Shaping a nanobody to the ParE surface

How can a binder cover a patch of greasy side chains while satisfying the charged and polar groups around it? That is the problem posed by this site on ParE, a plasmid stabilization system protein from Sphingobacteriaceae. It combines helices with a strand whose backbone can form hydrogen bonds. All structures and binding effects here come from computation, and none from experiment.

Target sequence: MSLPILWTDEAKETFDNTLIQIEHKWGTSSAAKFVSQANRTLNTITLQPYLFKASYTSNVRQAFITKQTSMFYEVHSTYIAVLFFWDNRQEPIL

Starting nanobody: QVQLVESGGGLVQAGGSLRLSCAASGSISDYLWTGWYRQAPGKQRELVAAISSTGRIIYADSVKGRFTLSRDNAKNTVYLQMNSLKPEDTAVYYCNVWDSGDYWGQGTQVTVSS

Predicted structure:
Amino acid sequence: MSLPILWTDEAKETFDNTLIQIEHKWGTSSAAKFVSQANRTLNTITLQPYLFKASYTSNVRQAFITKQTSMFYEVHSTYIAVLFFWDNRQEPIL
Amino acid sequence: QVQLVESGGGLVQAGGSLRLSCAASGSISDYLWTGWYRQAPGKQRELVAAISSTGRIIYADSVKGRFTLSRDNAKNTVYLQMNSLKPEDTAVYYCNVWDSGDYWGQGTQVTVSS
């Protein structure tokens, strides 16, 4: 039995922001493809929660949705928490 | 656990319309992603239309302008109004919800005859 997924408020916000950025830059077809890729990755982690290795300093794990975008998550005893989405190439100035 | 019930599929002539419904039962949130995918024989499942947690709606290019997605949060139901249907729209249509898990309906057949 796979663990249920719990989305944080930050995960919802960063997912939508990522989707908006992809749609604006690459169009609606690319945004739809991103959602499909995210869905496949979520299905993979519900079946194999530990497939992606944890961070050095936390139990936060990084799943690559695409080369450009990662999903960060944690595995808990009764659920998987999706924490946020991140642009792998984006370096904030601050 | 969420259960999804699709309805509204069927046989229609080209140029006609259908309205698909996907009603969710159990605990569900509209925070994530709710929408419709389709799969024609021998093809991969593809996104048709979806609405995000903040209400943003995305359509596949092939259906843009012909299909309209709407959501009734009070009824936990998502609708797909399909106008100007083409034989190429023939597929099994699946409702999908990302909430506290990834849930799929069993699919409803849409067949568009020429």
């Amino acid at each position: 039995m796979s663990l249920p997924i719990l989305w944080t408020d930050e995960a919802k916000e960063t997912f939508d922001n990522t989707l908006i950025q992809i749609e604006h830059k690459w169009g609606t077809s690319s945004a739809a493809k991103f959602v499909s890729q995210a869905n496949r990755t979520l299905n993979t982690i519900t079946l194999q929660p530990y497939l992606f290795k944890a961070s050095y300093t936390s139990n936060v794990r990084q799943a690559f949705i695409t080369k450009q975008t990662s999903m960060f998550y944690e595995v808990h005893s009764t659920y998987i928490a999706v924490l946020f989405f991140w642009d792998n190439r984006q370096e904030p100035i601050l | 656990q969420v259960q999804l019930v699709e309805s509204g599929g069927g046989l229609v002539q080209a140029g006609g319309s259908l309205r698909l419904s996907c009603a969710a039962s159990g605990s569900i949130s509209d925070y994530l992603w709710t929408g419709w995918y389709r799969q024609a024989p021998g093809k991969q499942r593809e996104l048709v239309a979806a609405i995000s947690s903040t209400g943003r709606i995305i359509y596949a290019d092939s259906v843009k302008g012909r299909f309209t997605l709407s959501r009734d949060n009070a009824k936990n139901t998502v609708y797909l109004q399909m106008n100007s249907l083409k034989p190429e729209d023939t597929a099994v249509y699946y409702c999908n919800v990302w909430d506290s898990g990834d849930y799929w309906g069993q699919g409803t057949q849409v067949t568009v005859s020429s």

Numbering runs sequentially along each chain, without an antibody scheme. Mutations are always in the nanobody. Each variant is compared with its parent, the best design so far, which stays in place unless a variant improves on it.

Ser52 in CDR2 hydrogen bonds to the target's Asp16. What does Ser52Asp do?

Result: Predicted affinity is lower, and no reliable pose emerges. The likely cause is repulsion between two carboxylates where a hydroxyl once donated a bond.

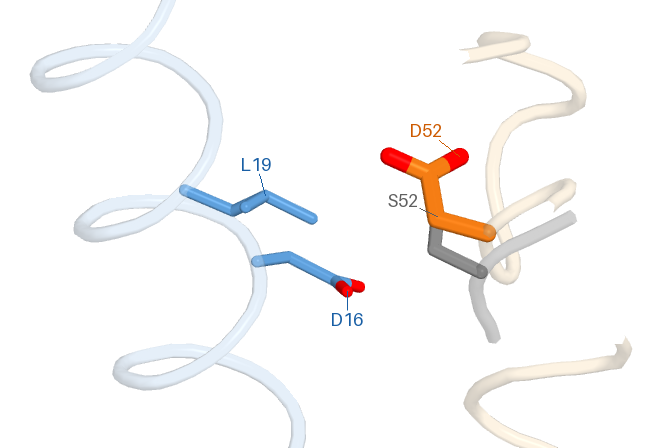
Ser52Asp near Asp16 and Leu19, with the old side chain gray, the new one orange and target residues blue. Each close-up shows one of several predicted models, with close polar atoms joined by dashes; the text counts only contacts that most of the models share.

Tyr31 in CDR1 has no stable contact with the target. What happens when Tyr31Phe removes its hydroxyl?

Result: The predicted effect is positive, and this variant becomes the parent. Phe31 makes no stable contact either, so the contacts leave the gain unexplained.

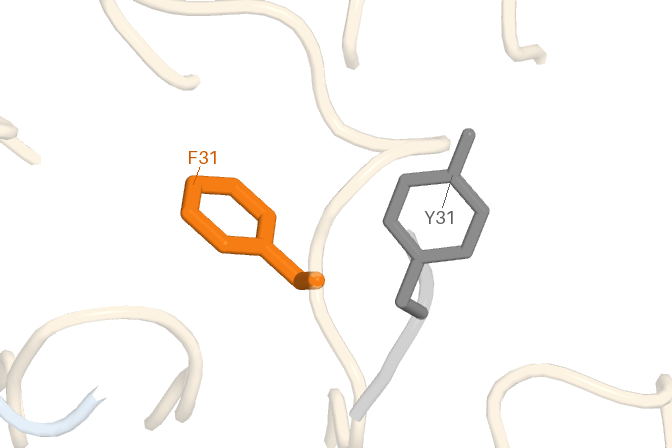
Tyr31Phe, with the old binder overlaid on the new pose and no target residue near enough to draw.

Thr54 in CDR2 rests against the target's Asp16 and hydrogen bonds to it. How does the longer, charged side chain of Thr54Lys fare?

Result: Predicted affinity is higher, and the mutation is carried forward. Lys54 lies along the target's Lys12, Glu13 and Asp16, forming a salt bridge with Glu13, while binder Asp30 gains one with target Lys12. A positive charge probably suits the two acids on this helix.

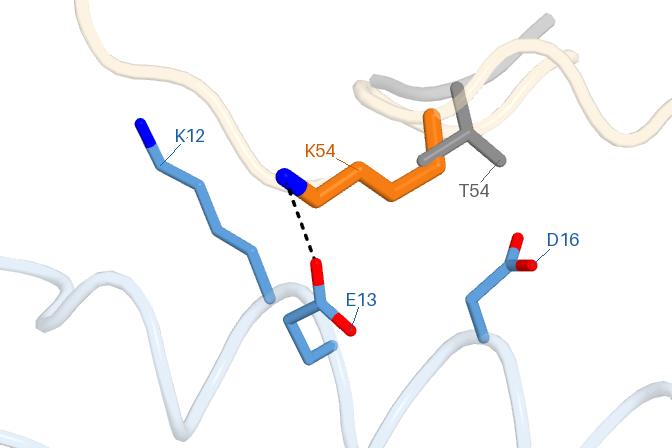
Thr54Lys beside target Lys12, Glu13 and Asp16.

Ser100 in CDR3 makes a backbone-to-backbone hydrogen bond with Ile5 on the target's strand. What follows from Ser100Ala?

Result: The predicted effect is negative. The backbone bond survives, and although binder Leu32 loses touch with target Phe85, the contacts offer no clear explanation.

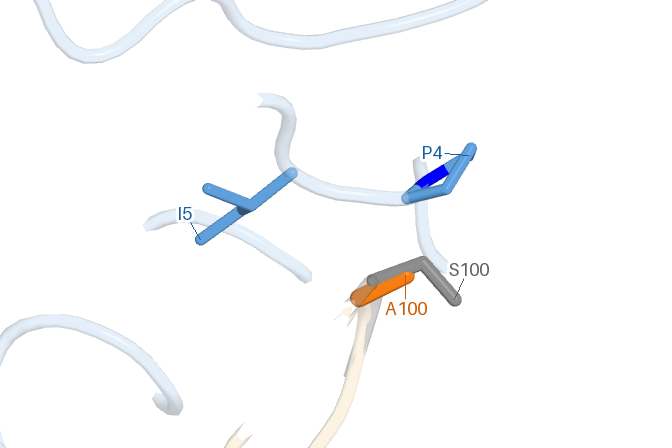
Ser100Ala beside target Pro4 and Ile5.

Trp98 in CDR3 hydrogen bonds to the target's Asn39 and packs against its Leu42 and Asn43. What is the effect of Trp98Leu?

Result: Predicted affinity is far lower. The pose moves, Leu98 is left with a backbone hydrogen bond to target Asn39, and the salt bridge from binder Asp30 disappears. In this otherwise unchanged loop, leucine seems unable to replace the ring's broad packing.

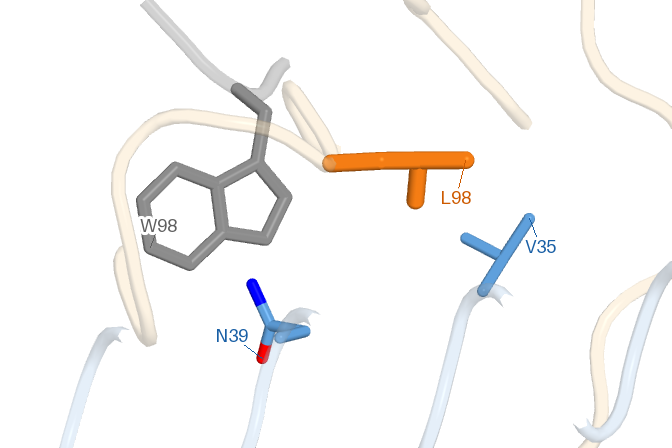
Trp98Leu near target Val35 and Asn39, with the old binder overlaid on the new pose.

Trp33 in CDR1 packs against the target's Phe15 and Val35, Tyr59 in CDR2 grazes target Thr28, and Ser100 bonds to the target's strand. What do Trp33Phe, Tyr59Leu and Ser100Thr do together?

Result: The combination lowers predicted affinity. Phe33 keeps only target Val35, Leu59 remains peripheral, and Thr100 loses the backbone bond. Either loss could matter, but no mutation is isolated.

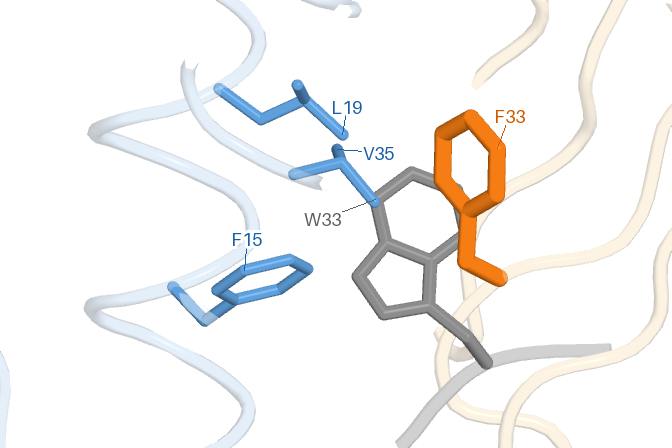
Trp33Phe among target Phe15, Leu19 and Val35.

Ser52 offers its hydroxyl to the target's Asp16. What changes when Ser52Thr adds a methyl group?

Result: Predicted affinity is essentially unchanged. The pose shifts, but Thr52 keeps the hydrogen bond. Set beside the aspartate variant, this suggests that a small neutral donor suits the position.

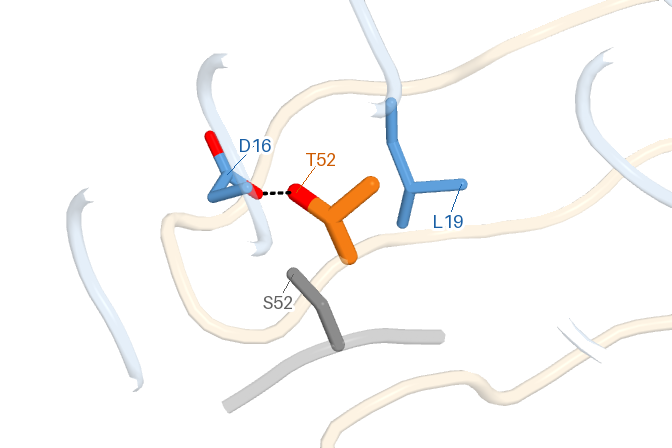
Ser52Thr near target Asp16 and Leu19.

Trp33 covers the target's Phe15 and Val35, while the backbone of Asp99 in CDR3 hydrogen bonds to target Trp7. How do Trp33Asp and Asp99Val fare?

Result: The predicted effect is strongly negative, with no dependable pose. Burying a carboxylate against hydrophobic residues is a plausible cost, though the valine may contribute.

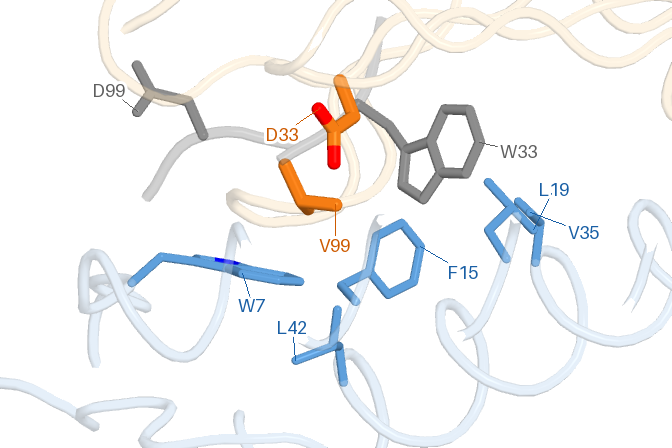
Trp33Asp and Asp99Val with target Trp7, Phe15, Leu19, Val35 and Leu42.

Asp30 in CDR1 forms a salt bridge with the target's Lys12, and Asp99 bonds through its backbone to target Trp7. What comes of Asp30Ser with Asp99Glu?

Result: Predicted affinity falls. Both new residues only brush their former partners, and binder Ser100 loses its backbone bond. Weaker anchoring of both loops may be responsible.

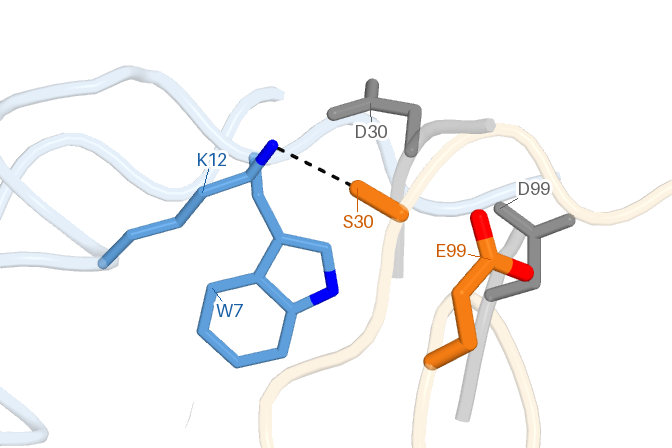
Asp99Glu and Asp30Ser near target Trp7 and Lys12.

Asp30 pairs with the target's Lys12, and Ser100 with the backbone of its Ile5. What if Asp30Ser is combined with Ser100Val?

Result: This pair also has a negative predicted effect. In a shifted pose, Ser30 has no lasting contact, and Val100 packs against target Ile5 without the backbone bond. The packing apparently fails to repay two lost polar links.

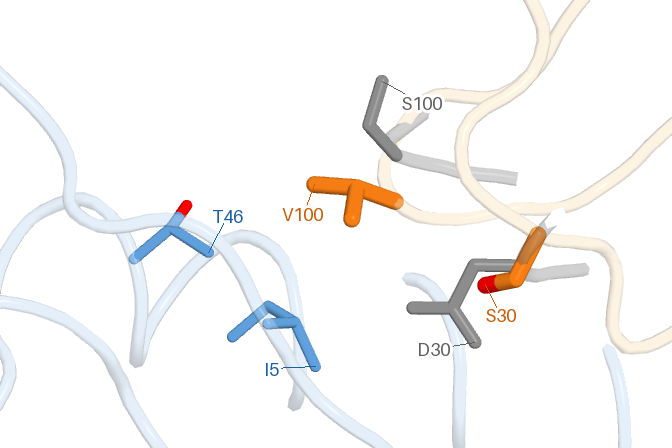
Ser100Val and Asp30Ser with target Ile5 and Thr46, the old binder overlaid on the new pose.

Asp30 holds its salt bridge to the target's Lys12, while Tyr59 only skims target Thr28. What do Asp30Asn and Tyr59Leu bring?

Result: The predicted effect is neutral. The pose shifts, and Asn30 hydrogen bonds to target Lys12 and packs against it and Trp7, while Leu59 stays marginal. An amide seems able to stand in for the charge.

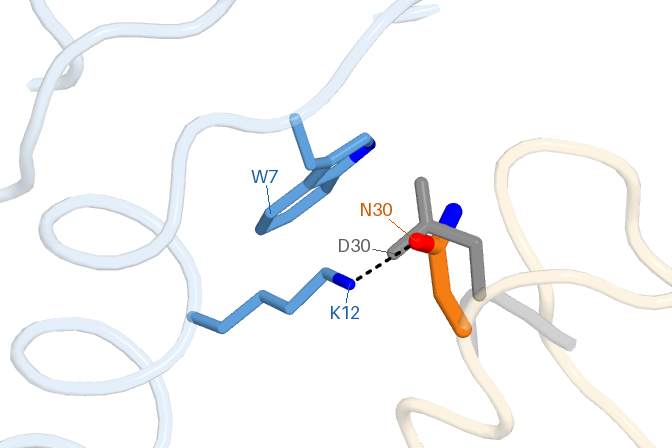
Asp30Asn near target Trp7 and Lys12, with the old binder overlaid on the new pose.

Trp98 contacts the target's Asn39, Leu42 and Asn43, and Ser100 bonds to its Ile5. How does Trp98Leu behave alongside Ser100Gly?

Result: Predicted affinity stays about level. In a shifted pose, Leu98 packs against target Phe15, Ala38, Asn39 and Leu42, and the Gly100 backbone bonds to target Asn39 and Asn43. Since leucine alone was so costly, glycine's flexibility probably lets the loop settle another way.

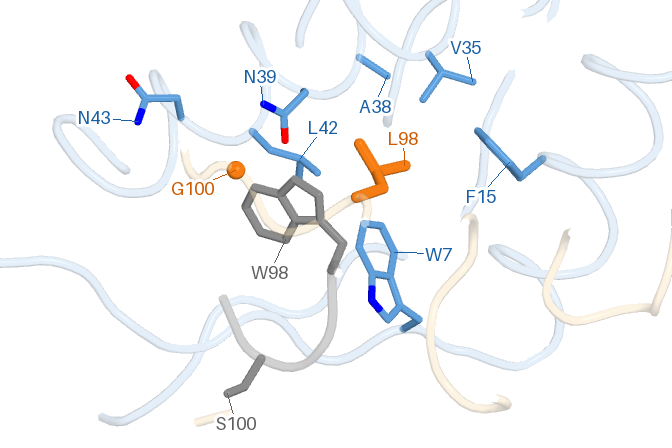
Trp98Leu and Ser100Gly with target Trp7, Phe15, Val35, Ala38, Asn39, Leu42 and Asn43.

Asp30 pairs with the target's Lys12, and Asp102 in CDR3 hydrogen bonds to target Asn43. What happens with Asp30Glu and Asp102Gly?

Result: Predicted affinity drops sharply. Glu30 finds no steady partner despite keeping the charge, Gly102 merely skims target Asn43 and Thr46, and binder Ser52 loses its bond to target Asp16. These lost polar links probably add up.

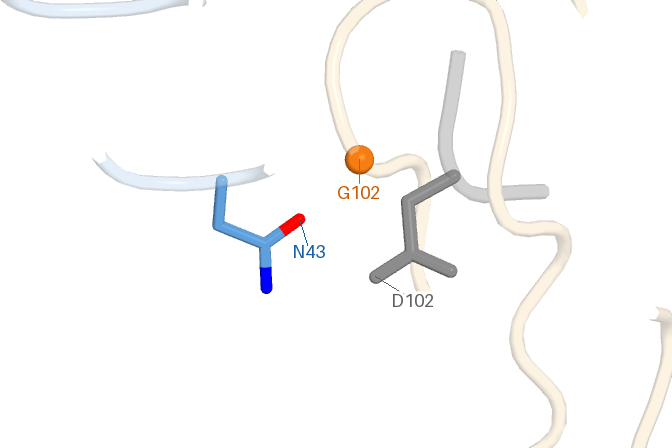
Asp102Gly beside target Asn43.

Trp98 sits against the target helix bearing Asn39 and Leu42, with Ser100 on the neighboring strand. What is the effect of Trp98Tyr with Ser100Phe?

Result: The predicted effect is large and negative. Tyr98 makes hydrogen bonds to target Trp7 and Asn43, but Phe100 packs against target Leu6, and the backbone bonds at binder positions 99 and 100 are gone. The bulky phenylalanine may disturb the strand pairing, though its share is uncertain.

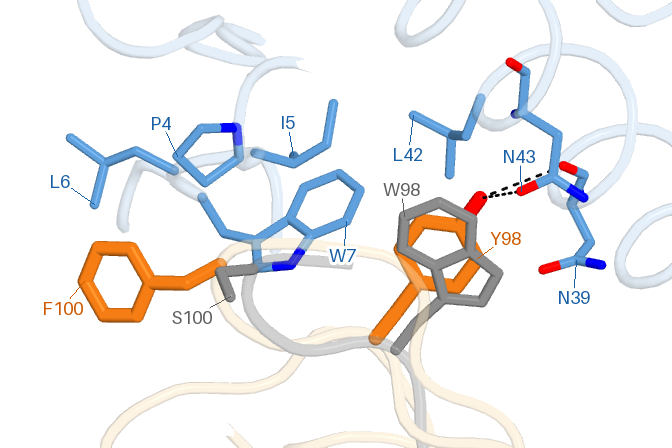
Trp98Tyr and Ser100Phe with target Pro4, Ile5, Leu6, Trp7, Asn39, Leu42 and Asn43.

Asp30 pairs with the target's Lys12, Trp33 covers its Phe15 and Val35, and Asp102 bonds to its Asn43. What do Asp30Asn, Trp33Thr and Asp102Asn do together?

Result: Predicted affinity is much higher, and all three enter the new parent. Asn30 hydrogen bonds to target Lys12 and the backbone of Trp7, Thr33 touches target Phe15, and Asn102 bonds to target Asn39 and Asn43. Binder Asn96 also reaches target Asn39. Amides both donate and accept hydrogen bonds, which may explain the richer network, but no single mutation can be credited.

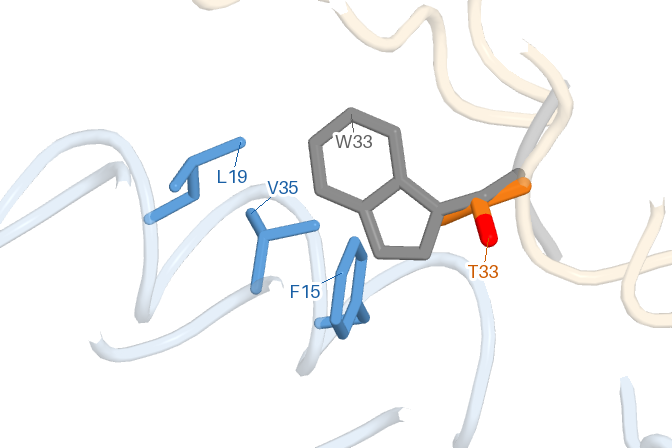
Trp33Thr among target Phe15, Leu19 and Val35.

Leu32 in CDR1 now nestles against the target's Trp7, Phe15 and Phe85, while Tyr59 still grazes target Thr28. How do Leu32Tyr and Tyr59Asp fare?

Result: The pair lowers predicted affinity greatly. Tyr32 misses target Phe85, Asp59 hardly touches anything, and binder Asn30 and Trp98 lose their bonds to the target backbone. Tyrosine may be too large for this aromatic cluster, although the new charge could also matter.

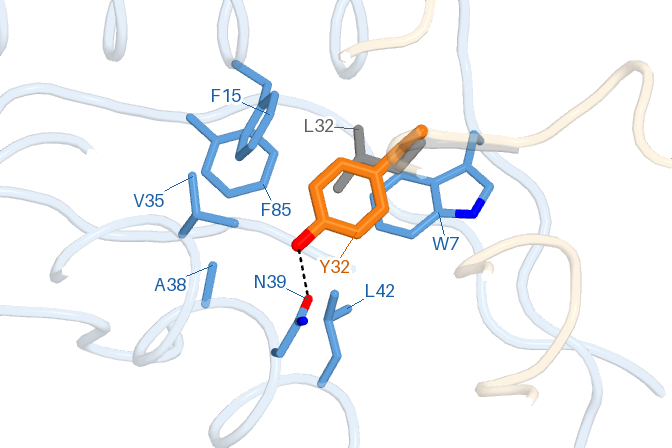
Leu32Tyr with target Trp7, Phe15, Val35, Ala38, Asn39, Leu42 and Phe85.

Ile58 in CDR2 packs against the target's Leu19, Glu23, Thr28 and Ala31, and Ser100 bonds to its Ile5. What follows from Ile58Val with Ser100Thr?

Result: There is no appreciable change in predicted affinity. Val58 settles against target Ala31 and Ala32, and Thr100 keeps the backbone bond this time. Both conservative mutations appear tolerable in this parent.

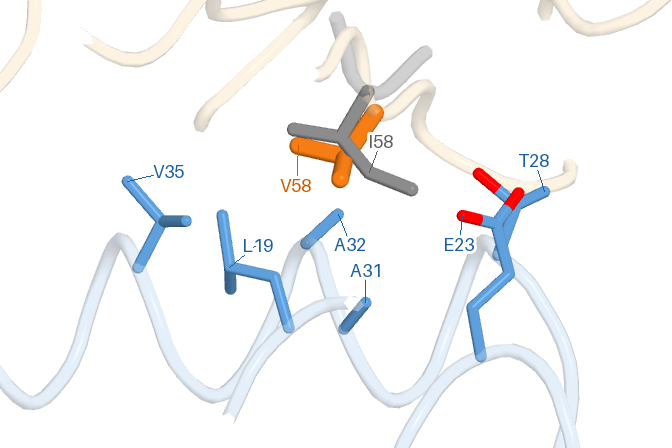
Ile58Val with target Leu19, Glu23, Thr28, Ala31, Ala32 and Val35.

Asp99 bonds through its backbone to the target's Trp7, and Gly101 in CDR3 has no regular partner. What do Asp99Glu and Gly101Arg do?

Result: The predicted effect is positive, and both are kept. Glu99 preserves the backbone bond, while Arg101 packs against target Pro4 and hydrogen bonds to the side chain and backbone of target Ser2. Its reach toward the target's N-terminus is the likeliest reason, though neither mutation is tested alone.

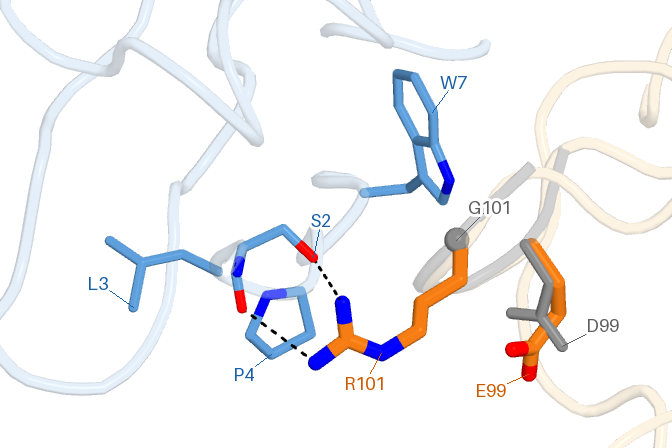
Asp99Glu and Gly101Arg with target Ser2, Leu3, Pro4 and Trp7.

That variant is the best overall, with far higher predicted affinity than the start and a confidently modelled interface. It carries Asp30Asn, Tyr31Phe, Trp33Thr, Thr54Lys, Asp99Glu, Gly101Arg and Asp102Asn.

Final nanobody: QVQLVESGGGLVQAGGSLRLSCAASGSISNFLTTGWYRQAPGKQRELVAAISSKGRIIYADSVKGRFTLSRDNAKNTVYLQMNSLKPEDTAVYYCNVWESRNYWGQGTQVTVSS

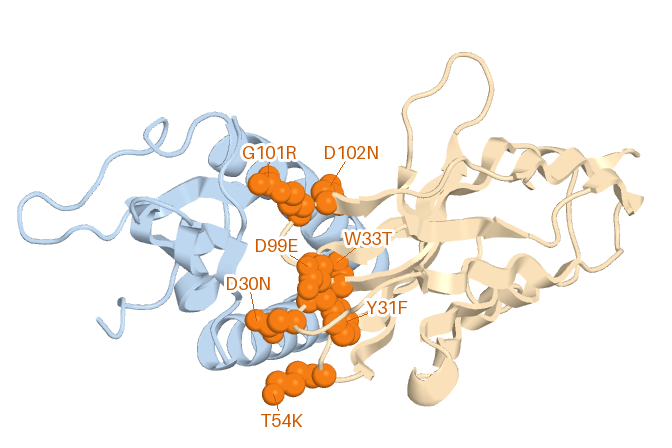
The whole final complex, with the target pale blue, the binder pale orange and side chains that differ from the start as orange spheres.

What, then, does this target want? The predictions favor a hydrophobic center: binder Leu32 against target Trp7, Phe15 and Phe85, a compact Thr33 beside target Phe15, and Trp98 spanning the strand and the helix bearing target Leu42. Isoleucine or valine serves at binder position 58, near target Ala31 and Ala32.

Around that center, they favor matched polar groups. Binder position 52 takes a small hydroxyl for target Asp16, and position 54 a lysine near target Glu13. The best design has asparagine at 30 for target Trp7 and Lys12, and at 102 for target Asn39 and Asn43. Its backbone at 99 and 100 pairs with the target's strand, with a small serine at 100, and Arg101 extends the contact to target Ser2.

The predictions disfavor aspartate at binder position 52, alanine at 100, and leucine at 98 unless glycine at 100 accompanies it. With less certainty, because these came in combinations, they also disfavor aspartate at 33, tyrosine at 32, serine or glutamate at 30, valine or phenylalanine at 100, and glycine at 102.